# Mutating a minibinder against a peptidase M15C domain

The target was a peptidase M15C domain-containing protein from Alphaproteobacteria.

Target sequence: MSEAELVAARPSRGFALESASEAKLVGVHPDLVRVVRRAATLCEQKFVVFEGVRSLERERSLIARGKTALKNPFRCRHVPTKDARHGLVAHAVDLVPIVDGRPQWLWPQIYPIARAMKAAALSEHVTVEWGGDWRTFKDGPHFQLPWSLYP

Starting binder sequence: MREVIELSDAELSEYMRLFYELKEQGEPVSATLALGAATAEDFERALRRRGFPVTSPRAVESLWQHLREEYQ

Computed backbone of the complex, before any changes:
């Protein structure tokens, strides 16, 4: 989708993130937080922040139970790693659409969220990687700051 | 290098649900289940036996292939 198409596809209204979602943004890189907040103002599909910071303990538990392919917990962008300007921060969020008053795993409703996140990222001058663009494994709720720009 | 299974939006919803439920909410499906299943159909049966509803064989096949590739 071209930049012009992203700008032209402005939603008619957005929403304010609820306090539970704001709590999930605590400890997330400020660049990503700005993008998520702006995306909410642009997105006609209400969403929650399902996960932001993931503790090292939880990630080790997921690895031990075989619930992630990662063997190094610090390669998970939800586990805080040091940013030169902001200290230990998470570099990823999972956003899940709210349908009929609750989070639902509905891929068609991920598309408006991804569009809003891409438009917000352009406006905030932040590069954001969407898991739904990945070729061999698609992670629709997942958005992260790329390793190439946020090592 | 394996070929990517092209999934419809409905199949992607099932894939995403299974992936996140296995991670967060339901009975765990581990790399052991995927590696222990000789076929995608065996994996599907394993998911059903553990109480995960399955409606899309193609989503299950894609997930099975992904997990086997990542854990082998």
């Amino acid at each position: 989708m071209s930049e012009a198409e992203l700008v032209a596809a402005r939603p008619s209204r957005g929403f304010a993130l609820e306090s539970a979602s704001e709590a999930k943004l605590v400890g997330v890189h400020p660049d990503l937080v700005r993008v998520v907040r702006r995306a909410a103002t642009l997105c006609e599909q209400k969403f929650v922040v399902f996960e932001g910071v993931r503790s090292l303990e939880r990630e080790r538990s997921l690895i031990a139970r075989g619930k992630t392919a990662l063997k190094n917990p610090f390669r998970c962008r939800h586990v805080p790693t040091k940013d030169a300007r902001h200290g230990l921060v998470a570099h990823a969020v999972d956003l899940v659409p709210i349908v009929d008053g609750r989070p639902q795993w509905l891929w068609p409703q991920i598309y408006p969220i991804a569009r809003a996140m891409k438009a917000a990222a352009l406006s905030e001058h932040v590069t954001v990687e969407w898991g739904g663009d990945w070729r061999t494994f698609k992670d629709g709720p997942h958005f992260q700051l790329p390793w190439s720009l946020y090592p | 290098m394996r070929e990517v299974i092209e999934l419809s939006d409905a199949e992607l919803s099932e894939y995403m649900r299974l992936f996140y439920e296995l991670k967060e909410q339901g009975e765990p499906v581990s790399a052991t289940l995927a590696l222990g299943a000789a076929t995608a159909e065996d994996f599907e049966r394993a998911l059903r036996r553990r109480g995960f509803p399955v409606t899309s064989p193609r989503a299950v096949e894609s997930l099975w292939q992904h997990l086997r590739e990542e854990y082998q």

Every structure and effect described here came from computational prediction, and none from a binding experiment.

## The middle of helix 1

The first candidate, Y20L in the binder's helix 1, was predicted to destabilize the complex severely. Y20 had packed against the target's D94, W105, D139 and P141 and formed a hydrogen bond to D139. With leucine there, no reliable binding pose emerged. Leucine offers neither a flat ring nor a hydroxyl, and either loss could have mattered in this partly acidic site.

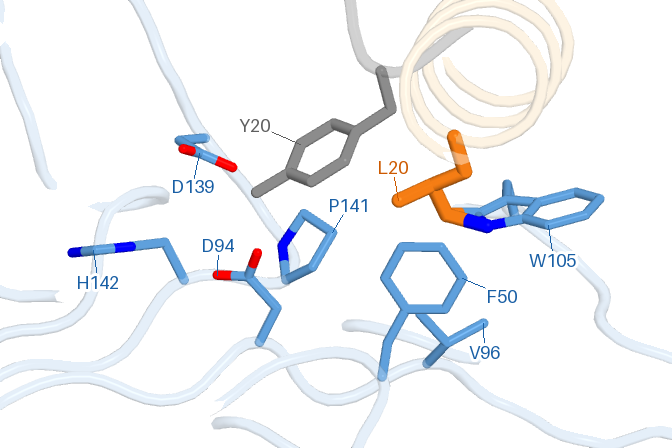
Y20L near the target's D94, W105, D139 and P141, with the old side chain gray, the new one orange and target residues blue. Each close-up shows one of several predicted models, with close polar atoms joined by dashes; the text goes by what most predictions agree on, which may be fewer bonds.

With Y20H, computed binding fell sharply, and the binder's placement was again uncertain. Histidine is aromatic and can form hydrogen bonds, but it is shorter than tyrosine. Perhaps it could not lie against the target's W105 and P141 while also reaching D139.

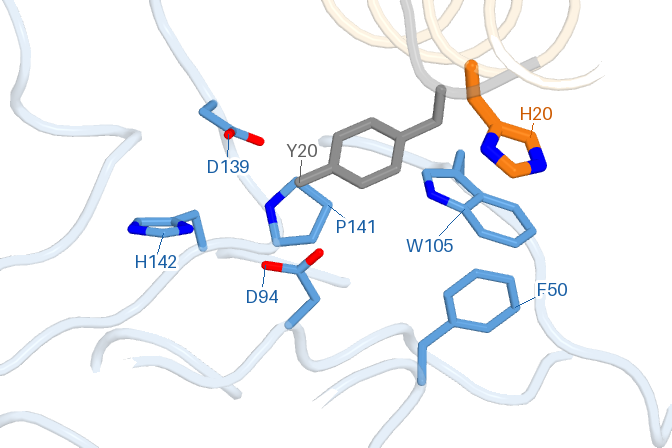
Y20H among the target's F50, D94, W105, D139, P141 and H142.

One turn earlier in the helix, M16V was expected to hurt badly. The methionine had nestled among the target's W105, L106, W107, I110 and P141, whereas the valine variant had no dependable pose. A long, flexible side chain probably suited this hydrophobic pocket better than a short, branched one that also favors helices less.

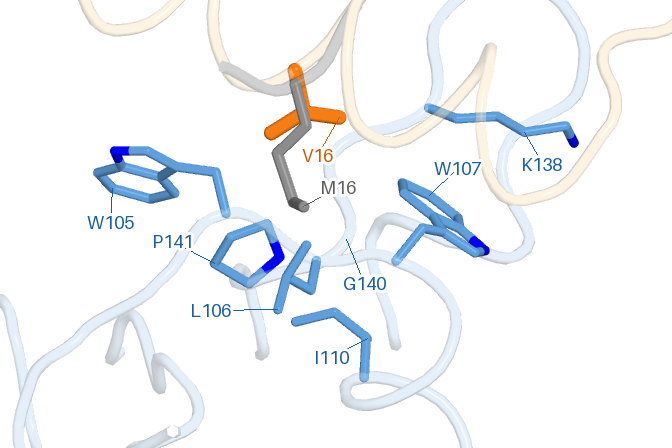
M16V laid onto the earlier design's pose, near the target's W105, L106, W107, I110 and P141.

## Around the edges of the interface

Computed binding went down with R2E, in the binder's N-terminal loop. R2 had held no lasting contact, while the glutamate packed on the target's F137 and the pose shifted. The binder's Y20 gained a hydrogen bond to the target's D94 but lost packing on D139, and the binder's E69 met F137 as F19 left it. The shift also brought the binder's E27 near the target's E59, a pairing of like charges that may have contributed to the decline.

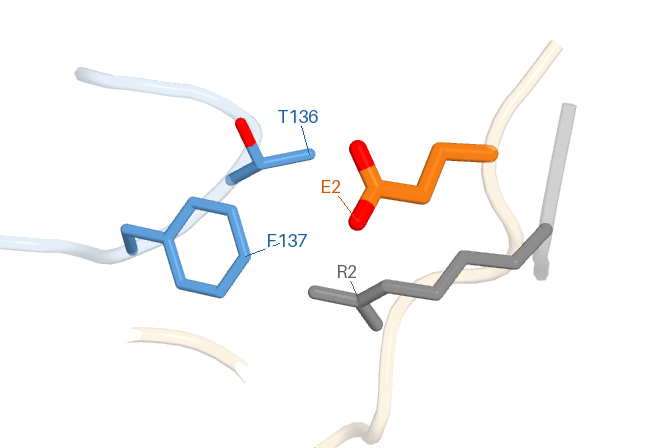
R2E beside the target's T136 and F137.

L22W, in helix 1, was predicted to be strongly destabilizing. L22 had used its backbone to form a hydrogen bond with the target's K67, and the tryptophan variant could not be placed with confidence. Tryptophan has the same backbone groups, so its bulk was a plausible cause, although the contacts did not establish this.

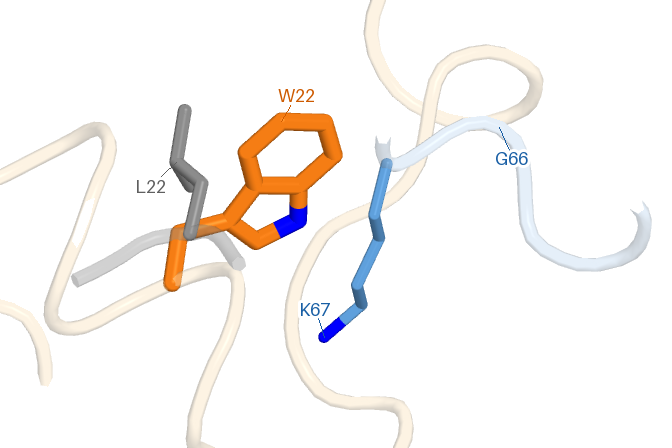
L22W beside the target's G66 and K67.

S62A, in helix 4, was predicted to stabilize the complex, and it replaced the starting design as the running best. Neither serine nor alanine touched the target consistently, so the contacts did not explain the gain. Alanine favors helices and may have steadied the binder's own fold. The candidates that followed all carried A62.

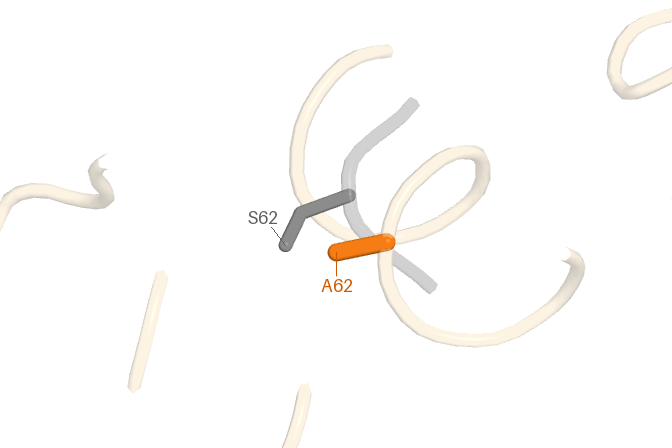
S62A, with no target residue close enough to be drawn.

Back in helix 1, E21F sent computed binding steeply down. The glutamate had only grazed the target's W105, and the phenylalanine found no regular partner. Elsewhere, the binder's D9 traded packing on the target's Y111 for P108, L12 left the target's K138, and R2 lost a hydrogen bond to the target's T136 backbone that was present in the running best. New contacts from the binder's R17 to the W105 backbone and from F19 to the target's D139 evidently did not compensate.

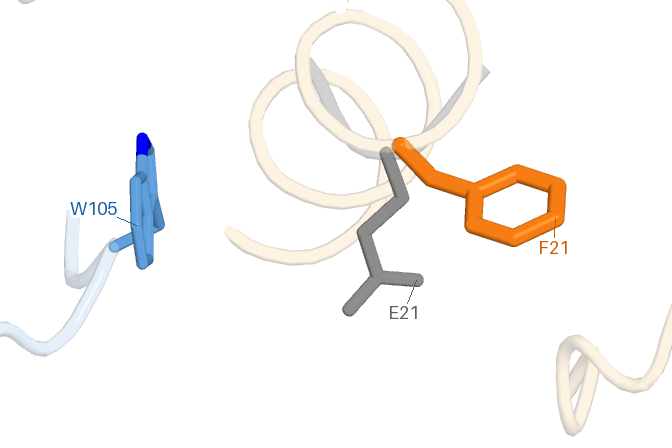
E21F beside the target's W105.

The mutation R2K was expected to hurt. Lysine kept the positive charge but lost arginine's hydrogen bond to the backbone of the target's T136, and made no lasting contact of its own. Together with R2E, this suggested that arginine's reach and branched hydrogen-bonding tip mattered beyond charge alone.

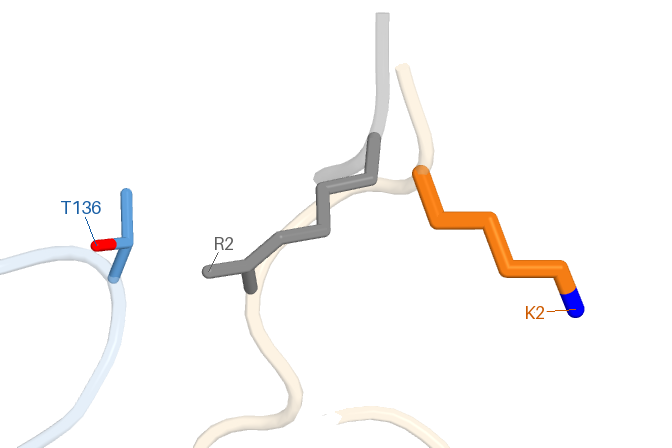
R2K beside the target's T136.

## The start of helix 1

For S13F, the prediction was a much less stable complex. The small serine had formed a hydrogen bond to the backbone of the target's W107, and phenylalanine left the pose unresolved. Its ring cannot make that bond and was probably too large for a spot so close to the target's main chain.

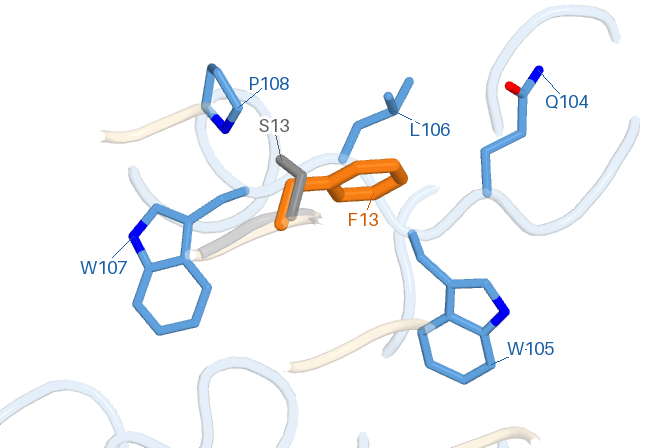
S13F laid onto the earlier design's pose, near the target's W105, L106, W107 and P108.

Computed binding dropped a long way with D9I. The aspartate had both packed against the target's Y111 and formed a hydrogen bond with it, while the isoleucine variant yielded no trustworthy pose. A nonpolar side chain might look suitable beside an aromatic ring, but here a polar partner for the tyrosine hydroxyl seemed more valuable.

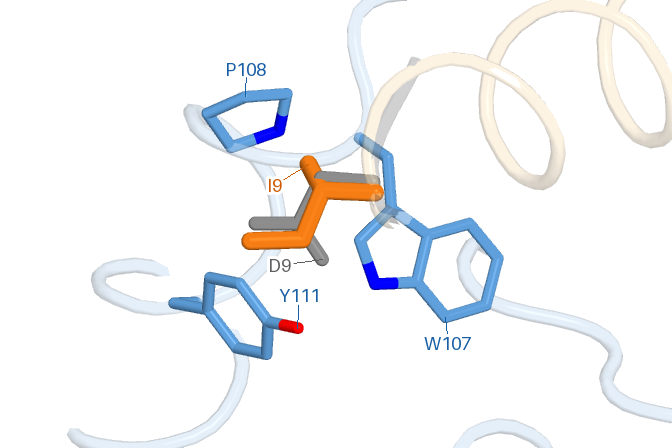
D9I laid onto the earlier design's pose, near the target's W107, P108 and Y111.

## Helix 4 against the target's F137

H66G was predicted to destabilize the complex. The histidine had rested on the target's F137, whereas glycine only brushed T136 and F137. The binder's Y15 also moved off F137, instead packing on the target's K138 and bonding to its backbone. The binder's R2 lost its bond to T136 and L12 lost K138, though D9 gained the target's P108. Reduced cover over F137 probably hurt, and glycine may also have loosened helix 4.

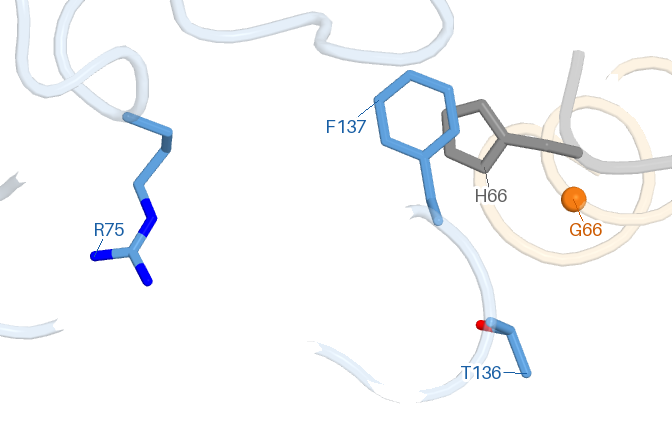
H66G near the target's R75, T136 and F137.

## The pocket around the binder's Y20

Y20A was expected to do great harm. In the running best, Y20 packed on the target's F50, D94, W105, D139 and P141, with hydrogen bonds to both aspartates. Alanine's methyl group could hardly span that site, and no convincing pose was found.

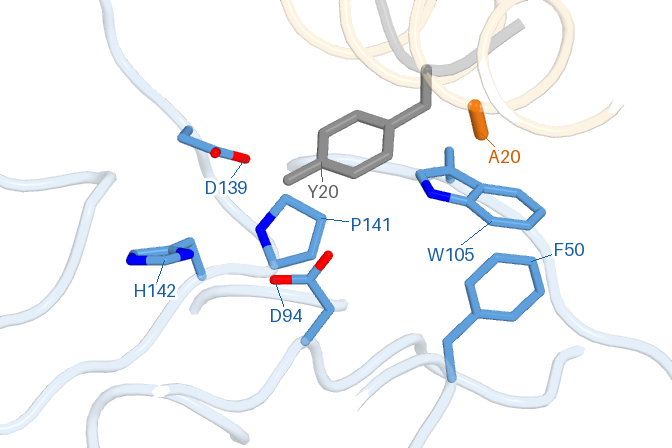
Y20A among the target's F50, D94, W105, D139, P141 and H142.

Y20H, now alongside A62, once more lowered computed binding drastically. Tyrosine's packing and its bonds to the target's D94 and D139 gave way to an uncertain pose, so the change in helix 4 had not made the smaller ring acceptable.

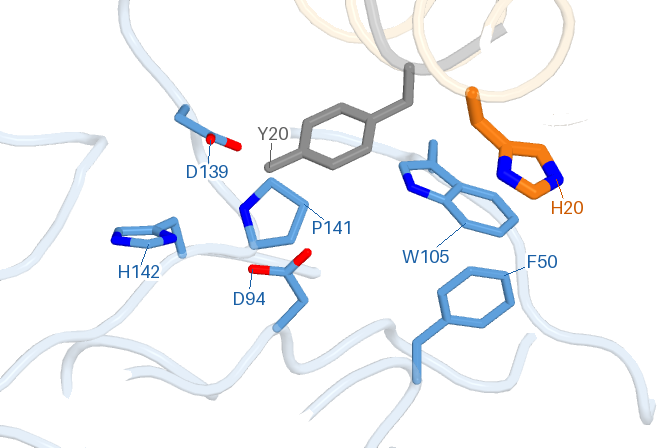
Y20H in the A62 design, near the target's D94, W105, D139 and P141.

Y20F was predicted to destabilize the complex heavily, and it too had no reliable pose. Phenylalanine kept tyrosine's ring and removed only the hydroxyl that had bonded to the target's aspartates. Taken with leucine, histidine and alanine, this suggested that the site needed a hydrogen-bond donor held at tyrosine's full reach.

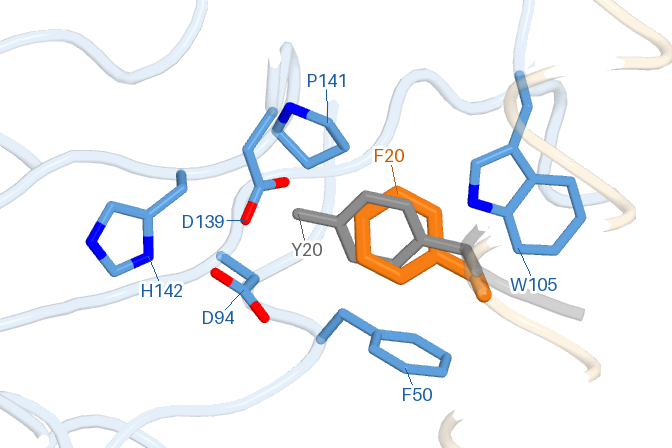
Y20F among the target's F50, D94, W105, D139, P141 and H142.

## The target's F137 and K71 loops

With Y15R, in helix 1, computed binding rose greatly, and this candidate became the running best. Tyrosine had packed on the target's F137. Arginine kept that packing and added a hydrogen bond to the backbone of the target's K138, probably because its long side chain can lie along a ring while presenting a polar tip. The binder's L63 also came to rest on F137, and its E70 and Q72 formed backbone-to-backbone hydrogen bonds with the target's K71 and A69, respectively. The binder's R2 lost its bond to T136 and D9 its packing on Y111, so neither contact was indispensable in this arrangement.

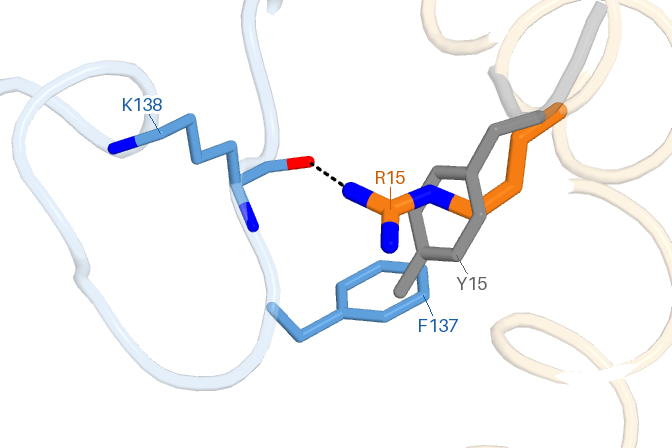
Y15R beside the target's F137 and K138.

E70L, added to Y15R/S62A in helix 4, left computed binding essentially unchanged, and the running best stayed as it was. E70 had bonded backbone to backbone with the target's K71, while leucine only skimmed T68 and K71. Backbone hydrogen bonds from the binder's E69 to K71 and from Q72 to the target's A69 also disappeared. These bonds apparently added little, or their loss was offset in a way the contacts did not show.

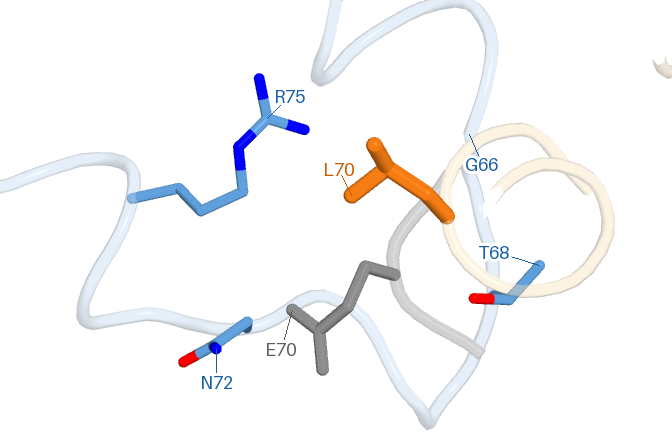
E70L near the target's G66, T68, N72 and R75.

## What the target asked of a binder

The best design overall was Y15R/S62A. Its interface was modelled with confidence, and it was predicted to bind far better than the starting design.

Final binder sequence: MREVIELSDAELSERMRLFYELKEQGEPVSATLALGAATAEDFERALRRRGFPVTSPRAVEALWQHLREEYQ

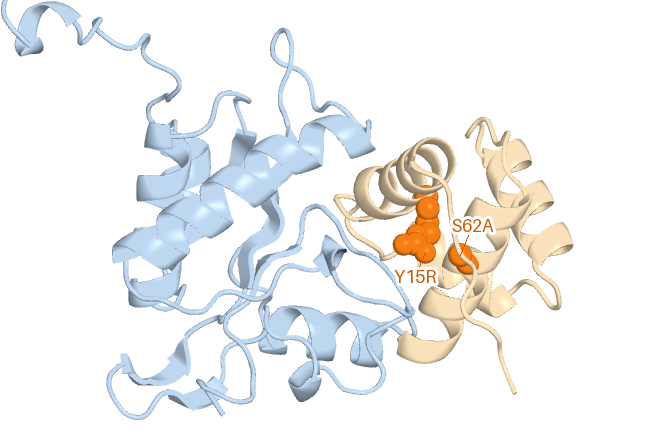
The whole final complex, with the target pale blue, the binder pale orange and the side chains changed by Y15R/S62A as orange spheres.

The predictions favored an interface carried by the binder's helix 1. At position 20 they preferred tyrosine, with its ring against the target's F50, W105 and P141 and its hydroxyl toward D139. Position 16 suited a long, flexible hydrophobic residue, methionine, in the pocket lined by the target's W105, L106, W107, I110 and P141. Small polar side chains fitted nearby, with D9 bonding to the target's Y111 and S13 to its W107 backbone.

Around the target's F137, the predictions favored arginine at binder position 15, which combined packing with a bond to the K138 backbone, supported by the binder's F19, L63 and H66. Alanine was preferred to serine at 62, away from the target. Arginine did better than lysine or glutamate at 2, although it held no steady contact in the final design, and position 70 tolerated either glutamate or leucine.

The changes the predictions argued against were replacing Y20, even with phenylalanine, shortening M16 to valine, making D9 nonpolar, trimming H66 to glycine, and placing bulky aromatic residues at binder positions 13, 21 or 22.